# Antibody Fv variants against a Bola-like protein from Stramenopiles

Target sequence: MNKLLSDALEADYVMVRDVSGGCGSMYQVLVVSSKFQGVPLVKQHRMVKDALKAEIADMHGLTVRTMTPEKFEAAKAAQGGQ

Starting Fv, with each chain numbered sequentially: VH: EVQLQQSGAELVRPGALVKLSCKASGFTFTDSTSHWVKQRPEQGLELIGWIDLFRGKIIYDPKFQDKASITADTSSNTAYLQLSSLTSEDTAVYYCARGESDDKLYWGQGTTLTVSS VL: DIKMTQSPSSMSASLGESVTITCKASRDIFKFLSWYQQKPWKSPKTLIYYADDLMDGVPSRFSGSGSGQDYSLTISSLESDDTATYYCLQNRRNPHTFGSGTKLELK

Here is the predicted structure of the unmutated complex.
Amino acid sequence: MNKLLSDALEADYVMVRDVSGGCGSMYQVLVVSSKFQGVPLVKQHRMVKDALKAEIADMHGLTVRTMTPEKFEAAKAAQGGQ
Amino acid sequence: EVQLQQSGAELVRPGALVKLSCKASGFTFTDSTSHWVKQRPEQGLELIGWIDLFRGKIIYDPKFQDKASITADTSSNTAYLQLSSLTSEDTAVYYCARGESDDKLYWGQGTTLTVSS
Amino acid sequence: DIKMTQSPSSMSASLGESVTITCKASRDIFKFLSWYQQKPWKSPKTLIYYADDLMDGVPSRFSGSGSGQDYSLTISSLESDDTATYYCLQNRRNPHTFGSGTKLELK
């Protein structure tokens, strides 16, 4: 999953978390990519789902978060200040 | 509405240097991209390179790396293409294409450059 | 570099017909492909981006499709105004590269 997303979206960072207790049926995904610059959030999520098309067929649930590298760095800095 | 205005036609001699401009209105320049495209008479489109102001990067096609210099002035919302050591092979129409992403692009009217030997 | 093989190089079709133009990439481009229309003596115009998203103001008779290495532009119900050269462009990897173009003429 991580390699698939990194290859498809030229991602700077990918985090994949199984939130189904190890069953592999529910995932949370964060993708950080410069390909999201100037792209509406709905389309960013569609780009992630397009990249995962075969993998999604067997999933029960998927939560997607997307950021540009600039936004990701800002979010990390804000974590440190609050 | 996005509008792109390119500089006027140029007639220059071989060996000269020229700087073409592309002024945009209707979007924020600091979060945008600017692409420069060459089209020789009766030929297809070639990307010279592009500037990504969001990432602070300038990327050239290797074929143009020693020919072209791409710059921008964000205060005037203007992108520039400088071409050096001009030859007859540089006679073409030059288009700018700009947008907030690298694929949803708006196009200028083109600038005709003629290099007369 | 990613090579874009565009076909056909030229074609003729009648008003009201449907035509399909193809671009094949030398490697997977993950839908990072756009389509442009250039009418004689005019600048290019963006028709489609991200393989299948229509640019604002482009008629719905233009459509894009494809994934992986294989992409298509379909023009349904051809009109006289569709006489143009059509180009694809991949923006997956630098340098971004155009297809060689398809010249469409109406009979």

All structures and binding outcomes here were computed, not measured.

## Heavy-chain R55K and light-chain F32Y

Heavy-chain R55 lay against target S34, and light-chain F32 against target L9, K35 and M47. The double variant's predicted affinity was lower than that of the starting design, the first reference. It had no reliable pose. A hydroxyl may have suited the largely nonpolar surroundings of F32 poorly, but either mutation could have been responsible.

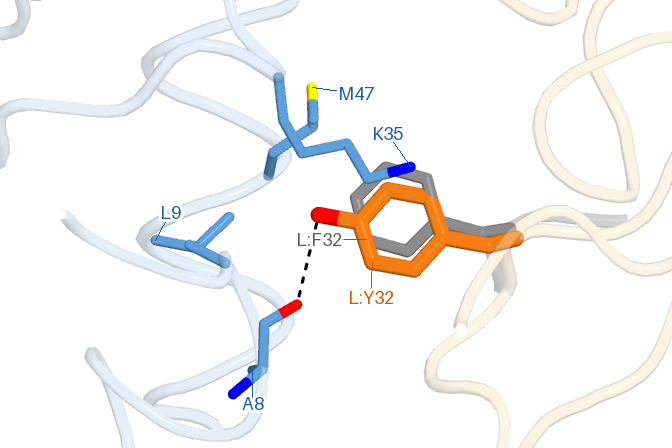
Light-chain F32Y near target A8, L9, K35 and M47, with the old side chain gray, the new one orange and target residues blue. Only one of the repeated predictions is pictured each time, with dashes for its possible hydrogen bonds; the text goes by what most predictions agree on, which may be fewer bonds.

## Light-chain N94S

N94, in CDR-L3, had no consistent contact with the target. The binder bearing N94S was predicted to bind about as well as the reference, which was retained. A neutral exchange away from the contacts was plausible, although the variant's pose was uncertain.

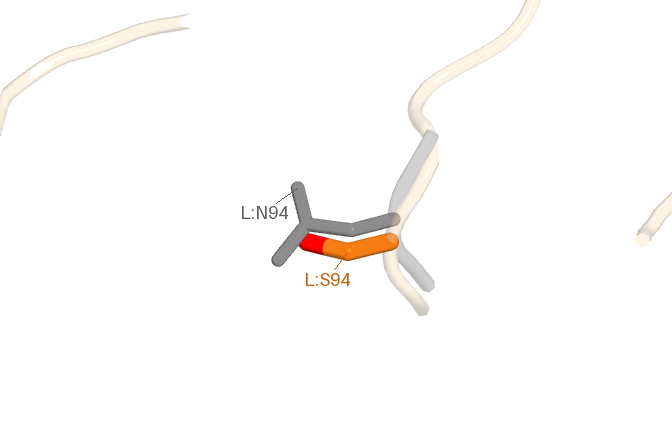
Light-chain N94S, with no target residue near enough to draw.

## Heavy-chain D102S and light-chain D52N

Heavy-chain D102 formed a salt bridge with target K35, and light-chain D52 with target R46. With both mutations in place, predicted binding fell. No dependable pose emerged. Removing two acidic partners of basic target residues probably explained the decline, though their shares could not be separated.

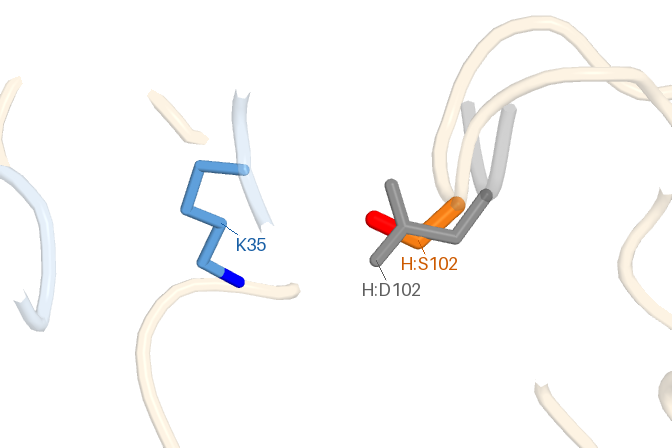
Heavy-chain D102S beside target K35.

## Light-chain N91M

N91, in CDR-L3, hydrogen-bonded through its backbone to target K35. N91M came out ahead in predicted binding and became the reference.

The backbone bond survived, as it needed no particular side chain. The gains lay in the heavy chain: F54 packed against target S34, R55 hydrogen-bonded to that residue's backbone, and S101 met target G38. Methionine may have helped indirectly, by changing how the loops sat together.

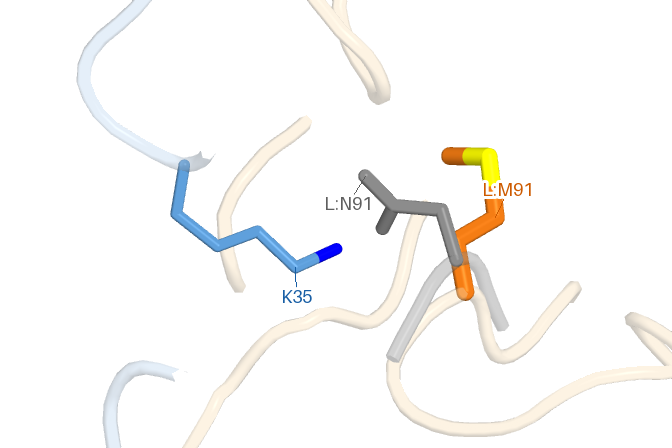
Light-chain N91M beside target K35.

## Heavy-chain R55N and light-chain F30W

Heavy-chain R55 packed against and hydrogen-bonded to target S34, close to the like charge of target K35. Light-chain F30 rested on target D7 and A8. The computed change in binding was a large decrease, and the variant could not be placed reliably. Asparagine may have been too short or tryptophan too bulky; neither was tested alone.

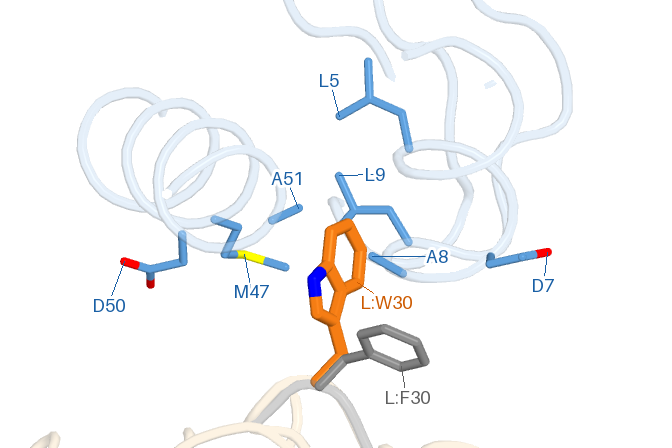
Light-chain F30W, overlaid on the earlier design's pose, with target L5, D7, A8, L9, M47, D50 and A51.

## Light-chain Y50L

Y50, in CDR-L2, packed against target K43 and M47 and hydrogen-bonded to target D50. The Y50L variant's predicted affinity was far below that of the reference, and its pose was unresolved. Leucine kept the hydrophobic character but lacked the flat ring and hydroxyl, suggesting that a nonpolar side chain alone was insufficient.

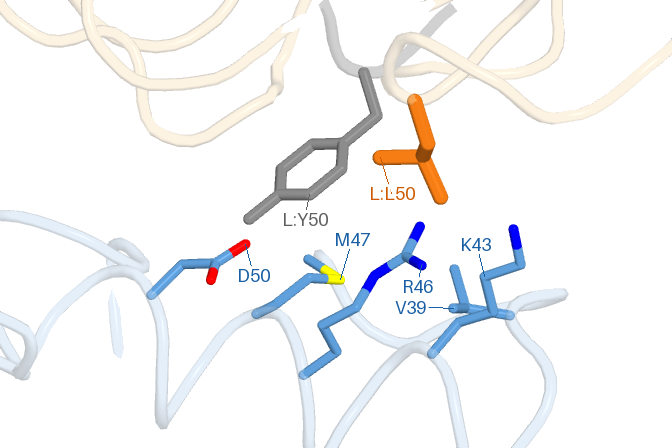
Light-chain Y50L with target V39, K43, R46, M47 and D50.

## Heavy-chain S101R and light-chain F30L

Heavy-chain S101 touched target G38, while light-chain F30 covered target D7 and A8. The binder bearing both mutations was predicted to bind far more weakly than the reference, with no convincing pose. Arginine may have crowded the target loop at G38, or leucine may have covered the helix less well than a ring.

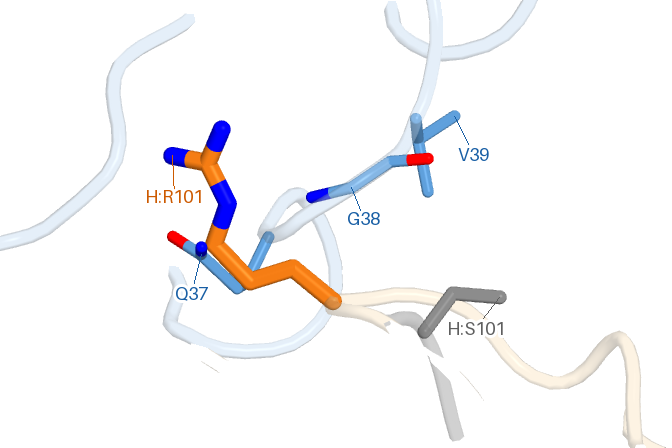
Heavy-chain S101R, overlaid on the earlier design's pose, with target Q37, G38 and V39.

## Light-chain Y50D

This mutation replaced the tyrosine that lay on target K43 and M47 and bonded to target D50. With Y50D in place, predicted binding fell sharply, and no trustworthy pose remained. Despite the basic target residues nearby, aspartate probably could not make up for the lost ring, and may have repelled target D50.

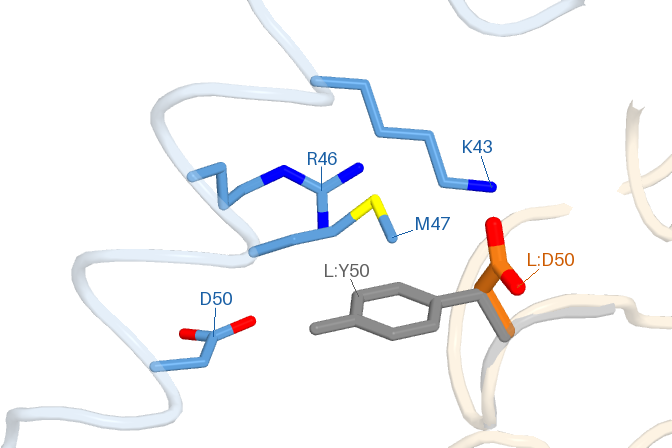
Light-chain Y50D, overlaid on the earlier design's pose, with target K43, R46, M47 and D50.

## Light-chain F30Y

F30, in CDR-L1, packed on the target helix at D7 and A8. F30Y was about equivalent in predicted binding, so the reference was kept. Tyrosine made the same contacts, suggesting that the ring did the work and the hydroxyl was merely tolerated.

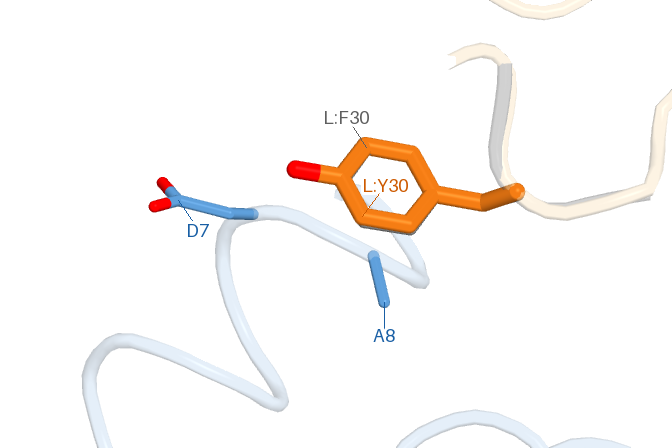
Light-chain F30Y beside target D7 and A8.

## Heavy-chain R55G and light-chain D53E

Heavy-chain R55 hydrogen-bonded to target S34, and light-chain D53 formed salt bridges with target K43 and R46. The predicted change was a large loss of binding, without a settled pose. Glycine removed the side chain that reached S34, while the longer glutamate may have misplaced its charge. Every R55 replacement came with a second mutation, so the arginine's own importance remained unproven.

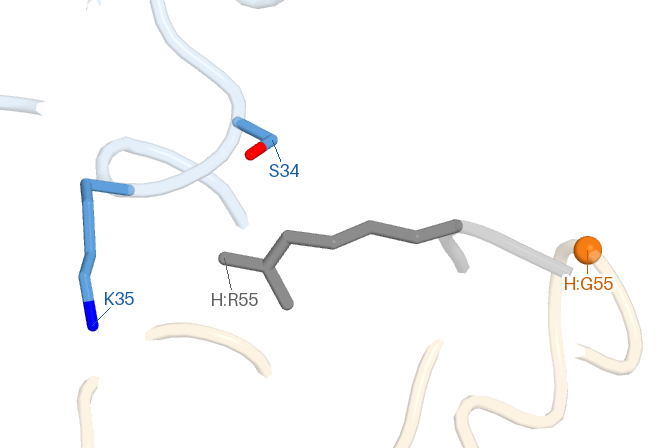
Heavy-chain R55G, overlaid on the earlier design's pose, with target S34 and K35.

## Heavy-chain F54E

F54, in CDR-H2, packed against target S34, Q37 and T68. The F54E variant's computed affinity was much lower than that of the reference, and its placement was uncertain. Glutamate gave up a broad packing surface and probably brought a negative charge close to target E70.

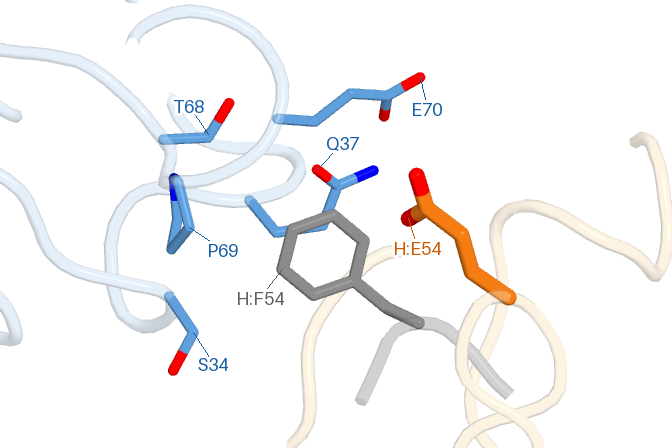
Heavy-chain F54E, overlaid on the earlier design's pose, with target S34, Q37, T68, P69 and E70.

## Light-chain F30M

Here methionine replaced the ring resting on target D7 and A8. The binder bearing F30M was expected to bind far worse than the reference and had no reliable pose. Given the tolerance for tyrosine, this suggested that the site preferred a flat, six-membered ring to a flexible hydrophobic chain.

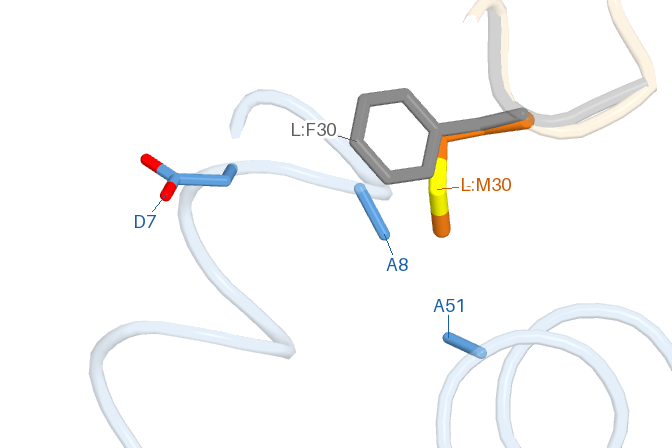
Light-chain F30M, overlaid on the earlier design's pose, with target D7, A8 and A51.

## Heavy-chain E100K

E100, in CDR-H3, only grazed target Q37 and G38. With E100K in place, predicted binding rose, and this variant, which retained light-chain N91M, became the reference.

Lysine made the same marginal contacts, while heavy-chain F54 lost its packing on target S34 and T68. The contacts did not explain the gain. Reversing a charge next to heavy-chain D102 and D103 may have eased repulsion within the loop.

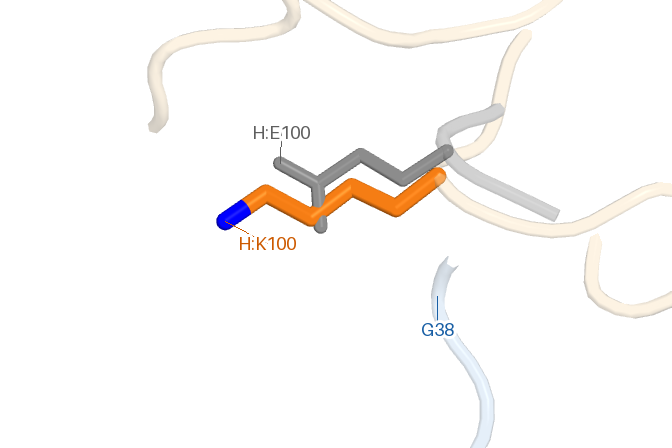
Heavy-chain E100K near target G38.

## Light-chain R92Q

R92, in CDR-L3, hydrogen-bonded to the backbone of target D7 and met target E10 through packing and a salt bridge. R92Q came out about level in predicted binding and was not carried forward.

Glutamine bonded to the backbone of target D7 and A8, and through its own backbone to target K35. Light-chain R93 gained a salt bridge and a hydrogen bond with target D7, and light-chain F30 reached target L4. These gains apparently offset the lost E10 contacts and the loss of the salt bridge between heavy-chain D102 and target K35.

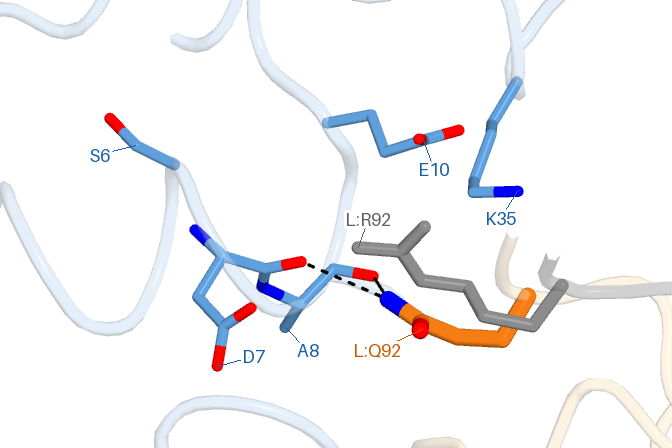
Light-chain R92Q with target S6, D7, A8, E10 and K35.

## Light-chain R92T

Threonine replaced the same arginine, which reached target D7 and E10. The computed change in binding was a steep decrease, with no dependable pose. Since neutral glutamine had been tolerated, lost charge alone was an unlikely cause. Short, branched threonine probably could not reach the target backbone.

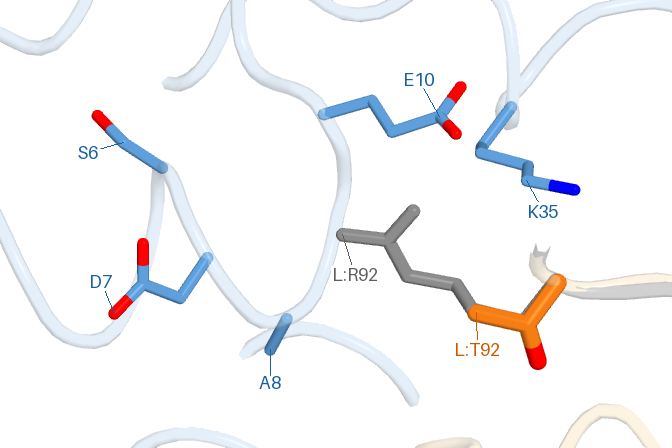
Light-chain R92T, overlaid on the earlier design's pose, with target S6, D7, A8, E10 and K35.

## Light-chain Y50K

In this reference, Y50 packed against target K43, M47 and D50 and hydrogen-bonded to the last of these. The Y50K variant's predicted affinity was far lower, and its pose was unresolved. Lysine might have paired with target D50, but would also have faced target K43 and R46. Nonpolar, acidic and basic replacements had all fared badly, pointing to tyrosine's combination of ring and hydroxyl.

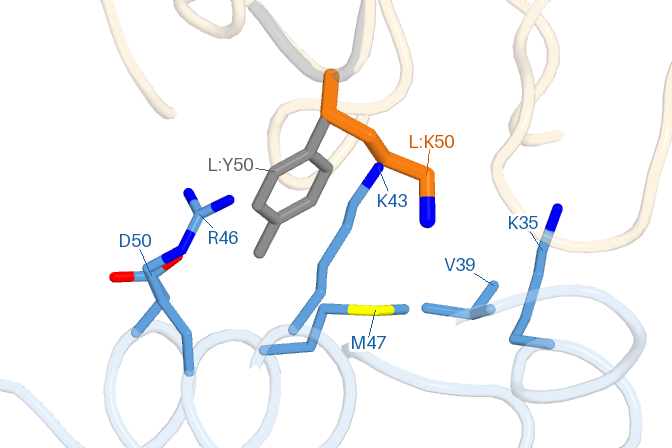
Light-chain Y50K, overlaid on the earlier design's pose, with target K35, V39, K43, R46, M47 and D50.

## Heavy-chain D52S and light-chain D52E

Heavy-chain D52 had no consistent target contact, whereas light-chain D52 formed a salt bridge with target R46. The binder bearing both mutations was predicted to bind far better than the reference and replaced it.

The serine also made no consistent contact. The glutamate kept the R46 salt bridge, though it approached the like charge of target D50. Heavy-chain F54 gained packing on target S34, T68 and P69. Heavy-chain R55 lost a hydrogen bond to target S34, and two salt bridges disappeared: heavy-chain D103 with target K43, and light-chain R92 with target E10. Better seating of F54 may have outweighed these losses, but neither mutation could be credited alone.

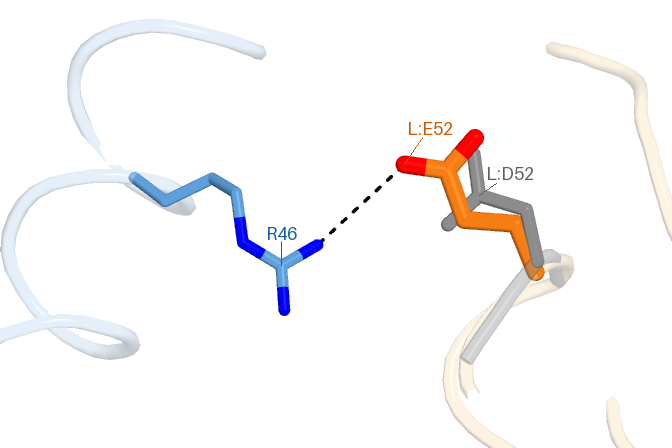
Light-chain D52E beside target R46.

## Heavy-chain D103W

D103, in CDR-H3, no longer had a consistent target contact. With D103W in place, predicted binding fell steeply.

Tryptophan packed against target M47. Heavy-chain R55 regained its hydrogen bond to target S34, light-chain R92 regained its salt bridge with target E10, and light-chain Y50 packed on target R46. Light-chain E52 moved clear of target D50, while heavy-chain F54 lost target E70. These mostly favorable changes did not explain the decline; the bulky ring may have strained the loop.

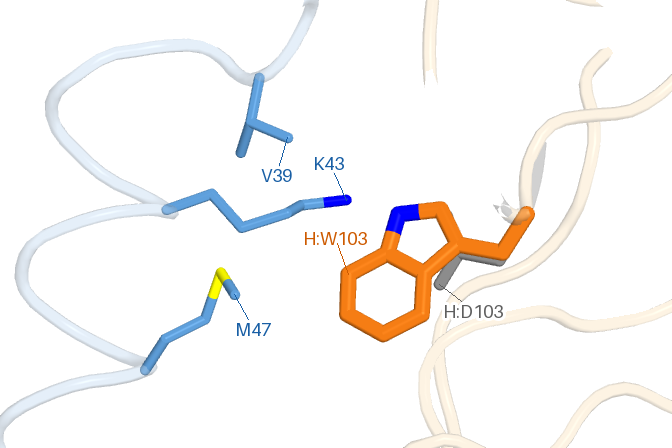
Heavy-chain D103W with target V39, K43 and M47.

## The final design and what the target wants

The best design carried light-chain N91M and D52E with heavy-chain D52S and E100K. Its predicted binding was far better than at the start, and its interface was modelled with confidence.

Final sequence: VH: EVQLQQSGAELVRPGALVKLSCKASGFTFTDSTSHWVKQRPEQGLELIGWISLFRGKIIYDPKFQDKASITADTSSNTAYLQLSSLTSEDTAVYYCARGKSDDKLYWGQGTTLTVSS VL: DIKMTQSPSSMSASLGESVTITCKASRDIFKFLSWYQQKPWKSPKTLIYYAEDLMDGVPSRFSGSGSGQDYSLTISSLESDDTATYYCLQMRRNPHTFGSGTKLELK

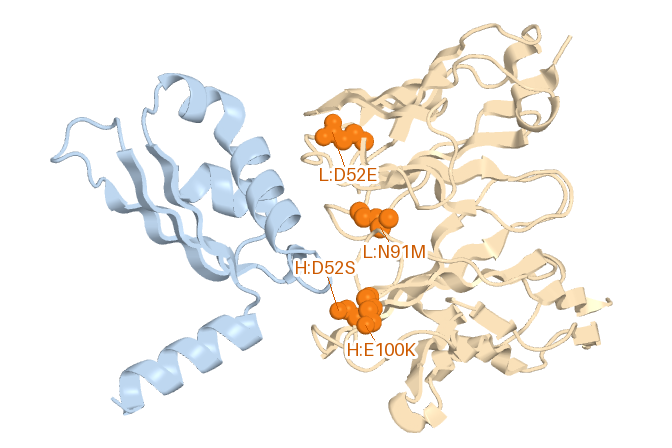
The whole final complex, with the target pale blue, the binder pale orange and side chains that differ from the start as orange spheres.

The predictions favored aromatic packing at separate sites: light-chain Y50 on target K43 and M47, with a hydrogen bond to target D50; phenylalanine or tyrosine at light-chain 30 on target D7 and A8; and heavy-chain F54 across target S34, Q37 and T68 to E70. Light-chain F32 covered target L9, K35 and M47, but was never changed alone.

Around these rings, the favored design placed acids against basic target residues: heavy-chain D102 at K35, light-chain E52 at R46, and light-chain D53 at K43 and R46. Light-chain K31 paired with target D50 and light-chain R93 with target D7, while heavy-chain R55 and S101 rested on target S34 and G38. None of these roles was isolated. Light-chain 92 appeared to need a long hydrogen-bond donor, arginine or glutamine, to reach the backbone of target D7. Methionine at light-chain 91 and lysine at heavy-chain 100 each improved predicted binding without adding direct contacts.

The predictions argued against nonaromatic replacements at light-chain 30 and 50, glutamate at heavy-chain 54, threonine at light-chain 92 and tryptophan at heavy-chain 103, even though that last mutation added contacts.